A nanobody against the molybdopterin synthase sulfur carrier subunit

A cysteine sits in a short loop between a helix and a strand of the target, the molybdopterin synthase sulfur carrier subunit from Planctomycetota. The binder is a nanobody (VHH), and each trial mutates the best design so far, called the parent sequence. All structures here, and the binding outcomes drawn from them, are computed rather than measured.

Target sequence: MQDNAMQIDPTPLARGNATLRISLFAGMADLAGCRAVEIEWAGGSVALLRSSLAAALPAIEPLLGRSAVAVGGVYATNEATVPCDAEVAIIPPVSGG

Starting nanobody: QVQLQESGGGLVQAGGSLRLSCAVSGSIINIRRLGWYRQAPGKQREFVASITSGGTTYYRDSVKGRFTISRDNAKNTVYLQMNSLKPEDTAVYYCNALGKSLSDGNLLKQYWGQGTQVTVSS

Folding the sequences together gives this model.
Amino acid sequence: MQDNAMQIDPTPLARGNATLRISLFAGMADLAGCRAVEIEWAGGSVALLRSSLAAALPAIEPLLGRSAVAVGGVYATNEATVPCDAEVAIIPPVSGG
Amino acid sequence: QVQLQESGGGLVQAGGSLRLSCAVSGSIINIRRLGWYRQAPGKQREFVASITSGGTTYYRDSVKGRFTISRDNAKNTVYLQMNSLKPEDTAVYYCNALGKSLSDGNLLKQYWGQGTQVTVSS
Repeated sequence: MQDNAMQIDPTPLARGNATLRISLFAGMADLAGCRAVEIEWAGGSVALLRSSLAAALPAIEPLLGRSAVAVGGVYATNEATVPCDAEVAIIPPVSGG
Repeated sequence: QVQLQESGGGLVQAGGSLRLSCAVSGSIINIRRLGWYRQAPGKQREFVASITSGGTTYYRDSVKGRFTISRDNAKNTVYLQMNSLKPEDTAVYYCNALGKSLSDGNLLKQYWGQGTQVTVSS
């Protein structure tokens, strides 16, 4: 969400910057060494989310492109919008994949 | 309790240089990434640079070649050397750490500093 039109407190946090918590499942959690990760997120596409997540956690990049992204419990395309307060999960291909 | 303390901001003329520092202390472990974000008034906070525990660096395209991120593991401190500064680099610069708290080993959490103002005059 952009808030450029609003007169606000000079502190940068007055516009409600978001920290997005992303759940990591199965092999993704194994690669990451954690089951959830927080990233700075002000909204954007799933494609941008993948890039932001890879920048935060380079170790997961090789599997990330083959993994599904769920937004609000629903699988999303790379063009779909991920709001700043979204519920997000990364679901890698399961065994045999 | 995790503290990230930035320093080194200030006013500088275009073409000048500044070096930001951020000291990380408190109950944070397994720091995977240290980095810098910035936010100009009325704009979204944006990524600037990061460095992983293994030393791999990443940069926003607009700062590549001008900014250099480094870390001192003994001091648990990250640095941002900013050269060839432009007025569009004017922003509050925030230190960021991605690591695990002692209280939850399953969550890789972001921790933020208070920010340091960088102002580049033309």

Numbering runs sequentially along each chain and follows no antibody scheme. Every mutation is in the binder.

Trial 1. With N106→S, L108→M and K109→R in CDR3, the nanobody is expected to be a weaker binder than the starting design. Each mutation keeps the character of its position: polar, hydrophobic and basic, respectively. Neither design has a reliable placement on the target, so contacts cannot explain the decline.

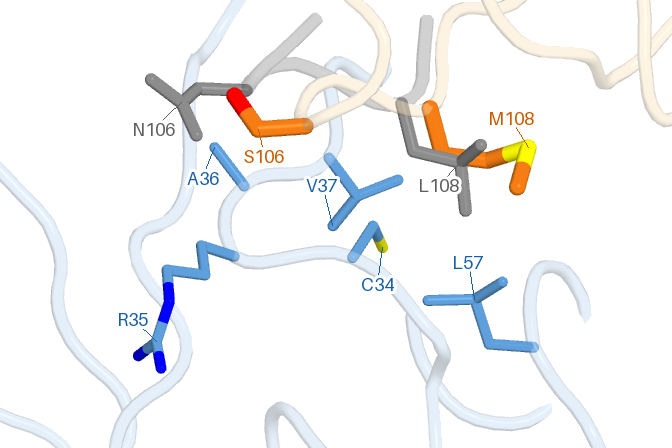
Binder mutations L108→M and N106→S beside target C34, R35, A36, V37 and L57, with old side chains gray, new ones orange and target residues blue. In every panel, a dashed line is a polar contact in that particular model; the description keeps to bonds found in a majority of the models.

Trial 2. R32→M in CDR1 and L107→K in CDR3 are expected to give a weaker binder. Together they remove a positive charge from one loop and add one to the other. The pose remains uncertain, and the loss cannot be assigned to either.

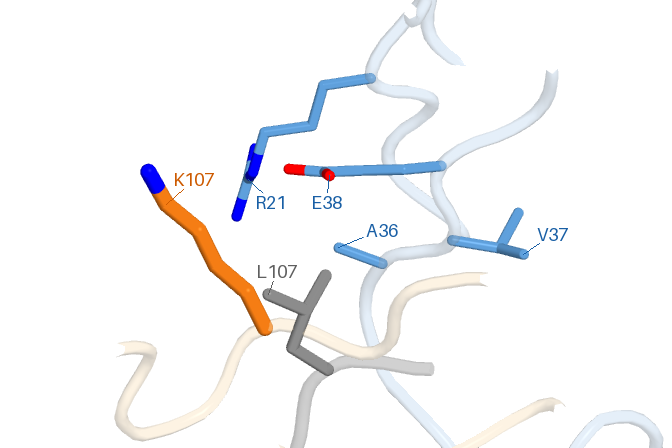
Binder mutation L107→K beside target R21, A36, V37 and E38.

Trial 3. Combining R33→H in CDR1, Y58→N in CDR2 and L108→F in CDR3 is expected to make the binder weaker. There is still no dependable pose to interpret, and the starting design remains the parent sequence.

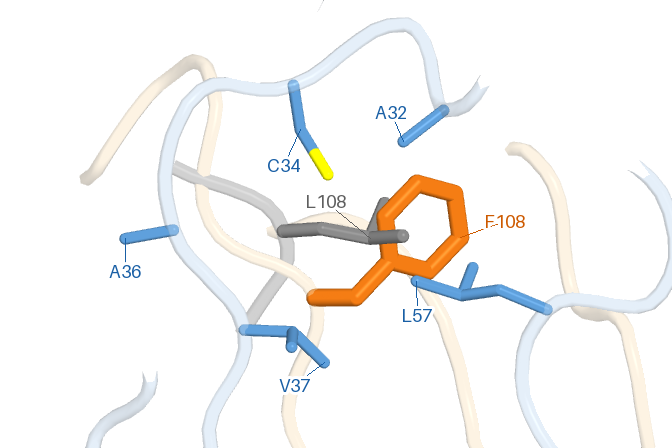
Binder mutation L108→F with target A32, C34, A36, V37 and L57.

Trial 4. With R33→I and L108→M, the design is expected to be a far stronger binder. A defined pose appears. Binder I33 rests on target P58, while binder M108 lies against target C34 and V37 and forms backbone hydrogen bonds with A36 and E38, as one strand pairs with another. M108 does not produce this result in trial 1, which suggests that trading the charged R33 for a compact hydrophobic residue matters, although that mutation is not tested alone. Both enter the parent sequence.

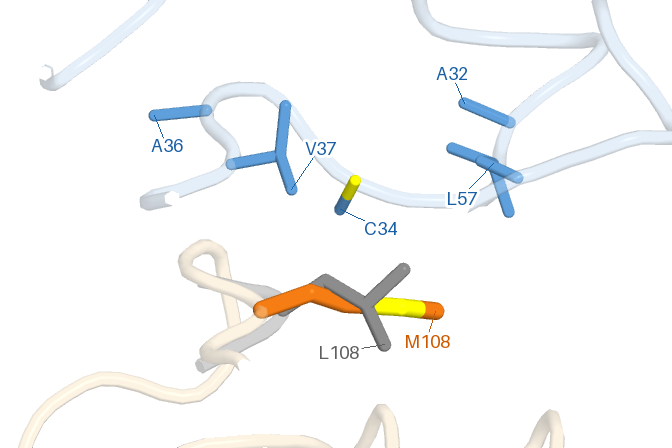
Binder mutation L108→M with target A32, C34, A36, V37 and L57.

Trial 5. T57→L in CDR2 and S103→Y in CDR3 leave expected binding about the same. Neither position holds a steady contact before or after, so the larger side chains apparently find nothing to rest against. Neither mutation is kept.

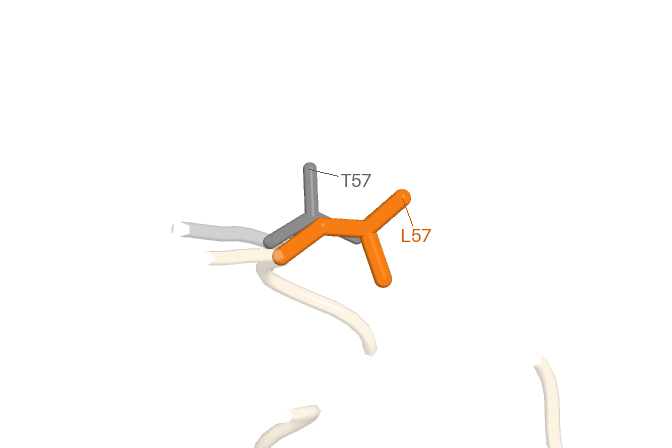
Binder mutation T57→L, with no target residue close enough to draw.

Trial 6. N106→W and M108→R are expected to produce a much weaker binder. In the parent sequence, binder N106 leans on target R35 and pairs its backbone with R35 and A36, and M108 continues that pairing. The mutant has no reliable pose. A charge facing the nonpolar target C34 and V37 could be the cause, as could a bulky ring where the backbones meet.

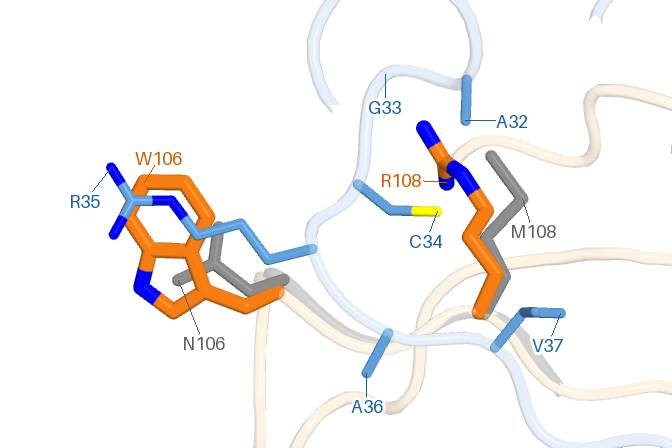
Binder mutations M108→R and N106→W along target A32 through V37.

Trial 7. The design carrying L102→P and L107→V in CDR3 is expected to be a stronger binder. Binder V107 keeps the leucine's contacts with target A36 and E38 and exchanges V37 for R21. Elsewhere, binder I33 moves from target P58 to L57, M108 leaves target V37, and K109 loosens from target E38. Valine favors strand geometry, and P102, which has no steady contact, may stiffen the loop, so the gain plausibly comes from CDR3 shape. Both mutations are carried forward.

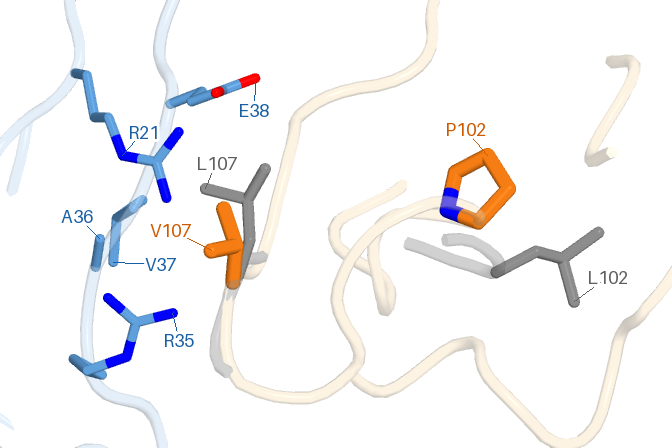
Binder mutations L107→V and L102→P with target R21 and R35 through E38.

Trial 8. After I33→M and K109→N, a weaker binder is expected. The pose shifts: binder M33 meets target P58 instead of L57, binder R32 settles against L57, and M108 regains target V37. Position 109 only grazes target E38 with either side chain. The more visible change is thus at 33, where a branched side chain may fit better than a flexible one, but the lost charge at 109 could also contribute.

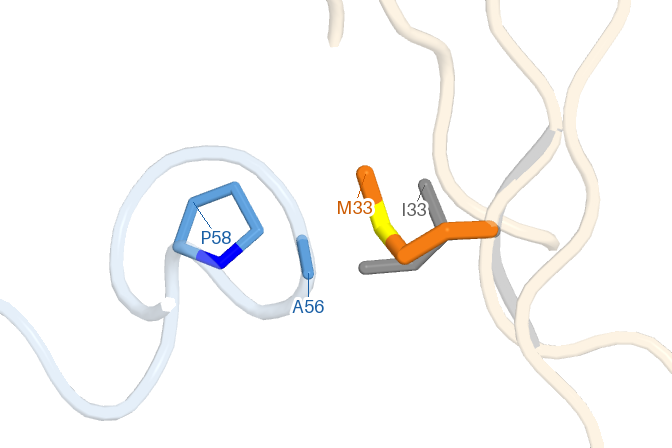
Binder mutation I33→M near target A56 and P58, with the old binder laid onto the new pose.

Trial 9. With N106→S and K109→R, the binder is expected to be about as strong as the parent sequence. In a shifted pose, binder R109 lies against target E38 and forms a salt bridge with it. Binder S106 keeps its hold on target R35 but lacks the backbone bond to A36. Gain and loss may cancel, and the parent sequence stands.

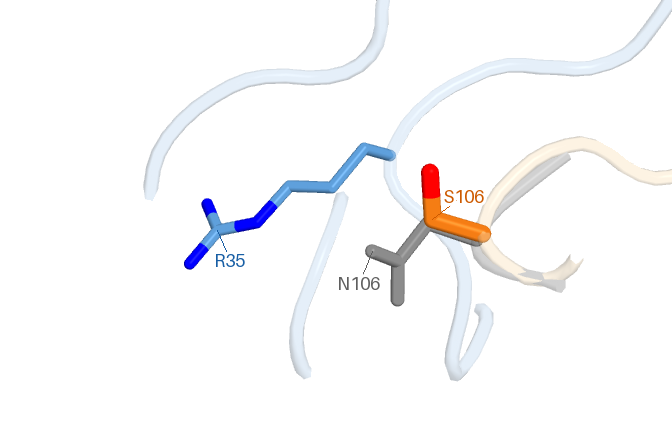
Binder mutation N106→S next to target R35.

Trial 10. R32→I, S50→N and D104→A, one in each CDR, are expected to make a far weaker binder. The pose is no longer well defined. In the parent sequence, binder R32 hydrogen-bonds to the backbone of target A32, whereas S50 and D104 merely brush target P58 and R21, respectively. An isoleucine side chain cannot make that bond, which is a plausible cause, though the other mutations are not ruled out.

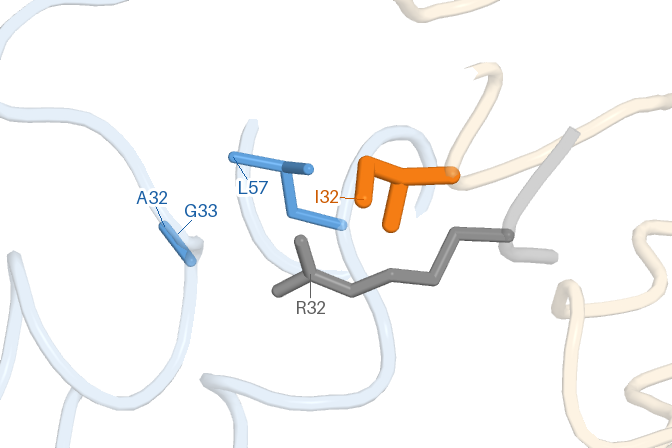
Binder mutation R32→I near target A32, G33 and L57.

Trial 11. I31→V in CDR1 and G105→P in CDR3 bring no clear change in expected binding. The pose shifts, but neither position has a lasting contact in either design. The loop seems to tolerate a rigid proline in place of glycine. The pair is not adopted.

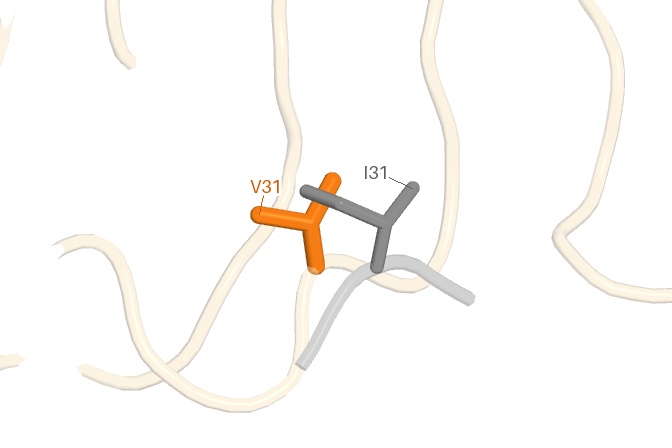
Binder mutation I31→V, with no target residue near enough to be shown.

Trial 12. With Y58→E in CDR2 and L98→F in CDR3, the nanobody is expected to be a much weaker binder. In the parent sequence, binder Y58 covers target P58 and binder L98 touches target L57, but the mutant cannot be placed with confidence. Aromatic rings sit well against proline, so glutamate is probably a poor substitute, and phenylalanine may crowd L57.

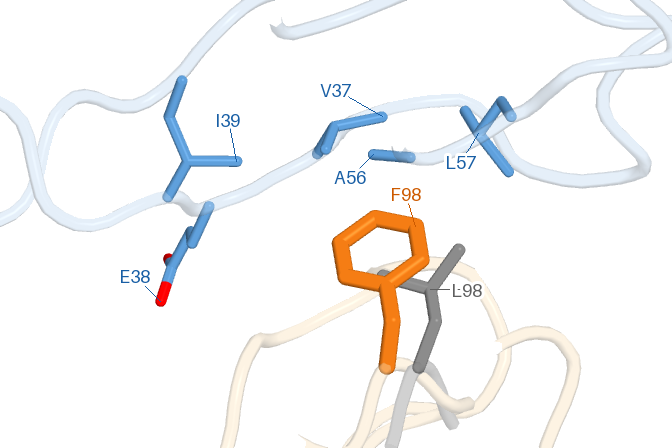
Binder mutation L98→F with target V37, E38, I39, A56 and L57.

Trial 13. I33→F, L98→M and D104→T are expected to yield a far weaker binder. Binder F33 spreads over target L57, P58 and A59, M98 reaches target A56 as well as L57, and T104 has no steady contact. Binder K109 even gains a salt bridge to target E38. However, binder R32 loses its bond to target A32, and N106 loses its backbone pairing with target R35 and A36. Extra bulk may prop the loops away from the target backbone, at a cost that wider packing does not repay.

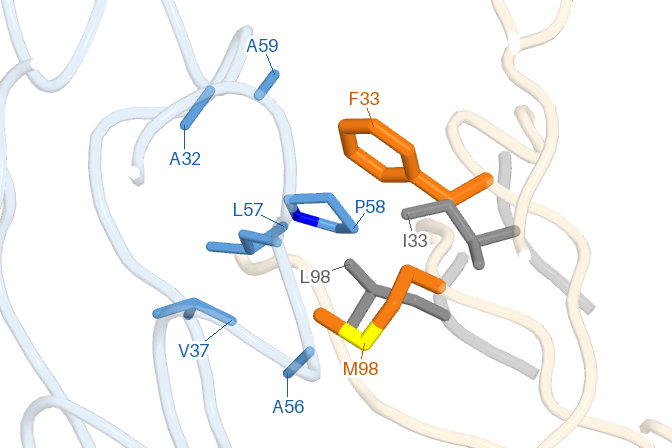
Binder mutations I33→F and L98→M with target A32, V37 and A56 through A59.

Trial 14. The combination of R32→N, Y58→N and M108→F is expected to be a much weaker binder. The pose shifts, binder N32 lacks the bond to target A32, and N58 scarcely reaches target P58. Binder F108 keeps the backbone pairing and the contact with target C34 while adding V37, and binder K100 gains a bond to the backbone of target G33. The lost contacts point to the shortened side chains at 32 and 58, though F108 may share the blame.

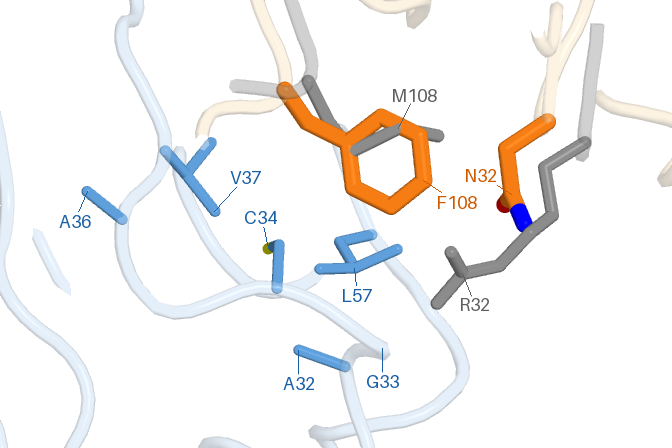
Binder mutations M108→F and R32→N with target A32, G33, C34, A36, V37 and L57.

Trial 15. Y58→A and L98→I are expected to leave the binder far weaker. Binder A58 loses target P58, and I98 meets target A56 instead of L57. New contacts from binder I33 to target P58 and from M108 to target V37 do not compensate. As in trial 12, coverage of L57 and P58 appears important, but the two positions cannot be separated.

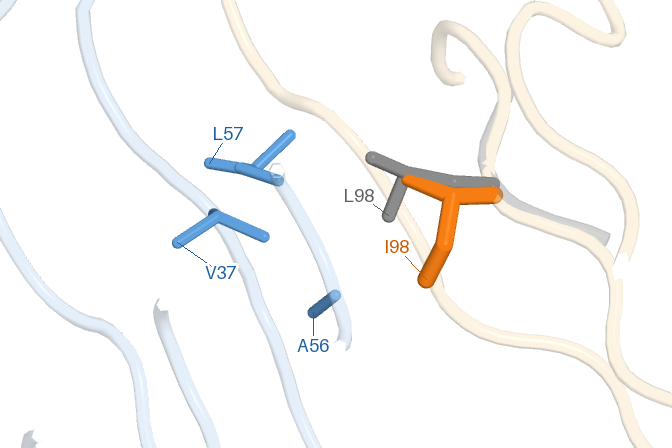
Binder mutation L98→I beside target V37, A56 and L57.

Trial 16. With K100→R, G105→P and N106→S in CDR3, the design is expected to be a stronger binder. Binder R100 hydrogen-bonds to the backbone of target G33, where the parent's lysine has no steady contact. S106 retains the pairing with target R35 and A36, and P105 stays off the interface. Binder K109 now lies against target E38, and framework R45 against target E40, while W112 loses its hydrogen bond to E40. Because S106 and P105 appear in the neutral trials 9 and 11, R100 is the likeliest contributor, though it is not isolated. All three join the parent sequence.

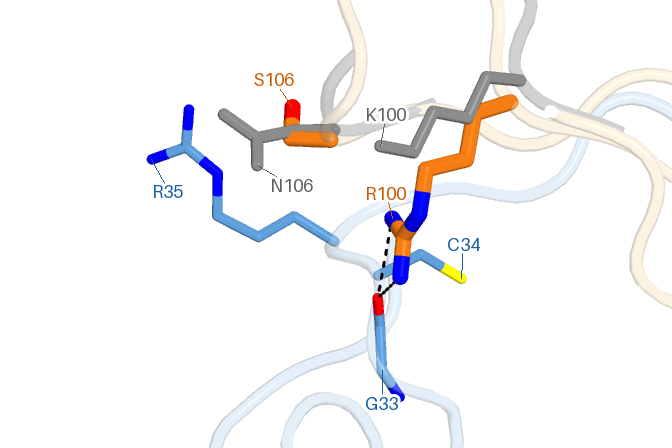
Binder mutations N106→S and K100→R beside target G33, C34 and R35.

Trial 17. N30→S in CDR1 and K109→R are expected to make the binder neither stronger nor weaker. Position 30 has no steady contact, and R109 only skims target E38, which the lysine lies against. At target E40, binder W112 recovers its hydrogen bond as R45 loses its packing. These exchanges seem to balance, and the parent sequence is retained.

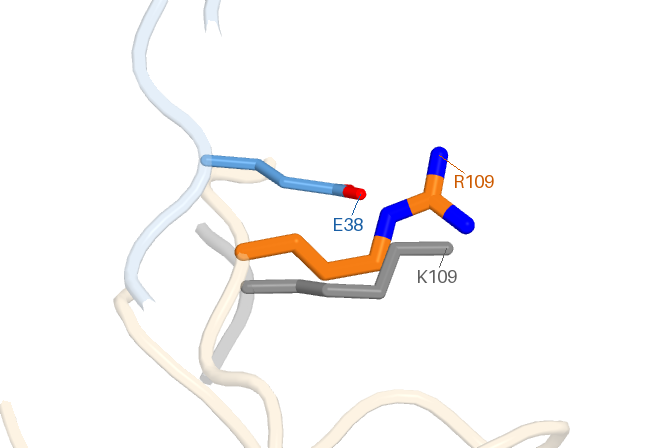
Binder mutation K109→R next to target E38.

Trial 18. With M108→L and K109→R, expected binding is essentially unchanged. Binder L108 keeps the backbone pairing and the contact with target C34, and also reaches L57. R109 forms a salt bridge with target E38, while binder R45 loses its packing against target E40. That the original leucine serves about as well here supports R33→I as the main source of the gain in trial 4. Neither mutation is kept.

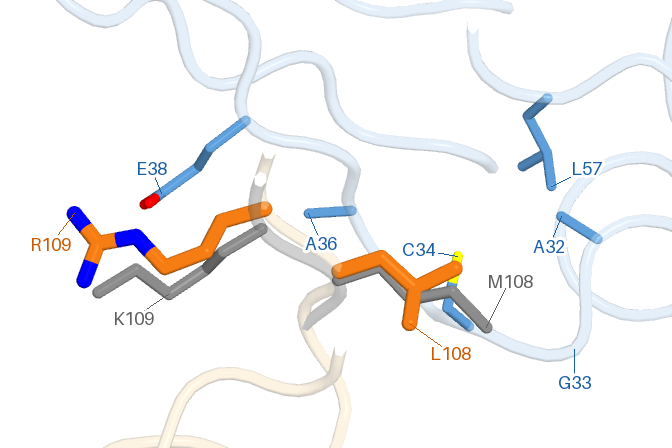
Binder mutations M108→L and K109→R with target A32, G33, C34, A36, E38 and L57.

The best design is that of trial 16, carrying R33→I, K100→R, L102→P, G105→P, N106→S, L107→V and L108→M. Its interface is confidently predicted, and it is expected to be a far stronger binder than the starting nanobody.

Final sequence: QVQLQESGGGLVQAGGSLRLSCAVSGSIINIRILGWYRQAPGKQREFVASITSGGTTYYRDSVKGRFTISRDNAKNTVYLQMNSLKPEDTAVYYCNALGRSPSDPSVMKQYWGQGTQVTVSS

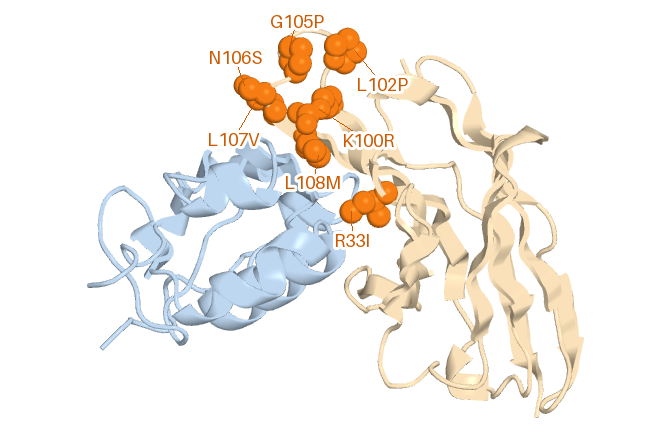
The whole final complex, with the target pale blue, the binder pale orange and side chains that differ from the start as orange spheres.

The predictions favor a binder that lays CDR3 alongside target R35 through E40, with backbone hydrogen bonds from binder S106, M108 and Q110. That stretch suits a small polar residue at 106, valine at 107, and methionine or leucine at 108 against target C34. Prolines at 102 and 105 fit the preceding loop, and arginine at 100 reaches the backbone of target G33. Lysine and arginine appear interchangeable at 109, where a salt bridge to target E38 brings no evident gain.

They also favor closely fitted nonpolar cover over target A55 through P58: binder I33 and L98 on L57, Y58 on P58, and framework F47 on A55. Framework R45 and W112 meet target E40, the arginine through a salt bridge.

The predictions disfavor charge at binder positions 33 and 108, extra bulk at 33, 98 or 106, and replacement of R32, Y58 or L98. Each warning is inferred from mutations made in combination. Added hydrophobic contact appears to be a poor trade when it costs hydrogen bonds to the target backbone.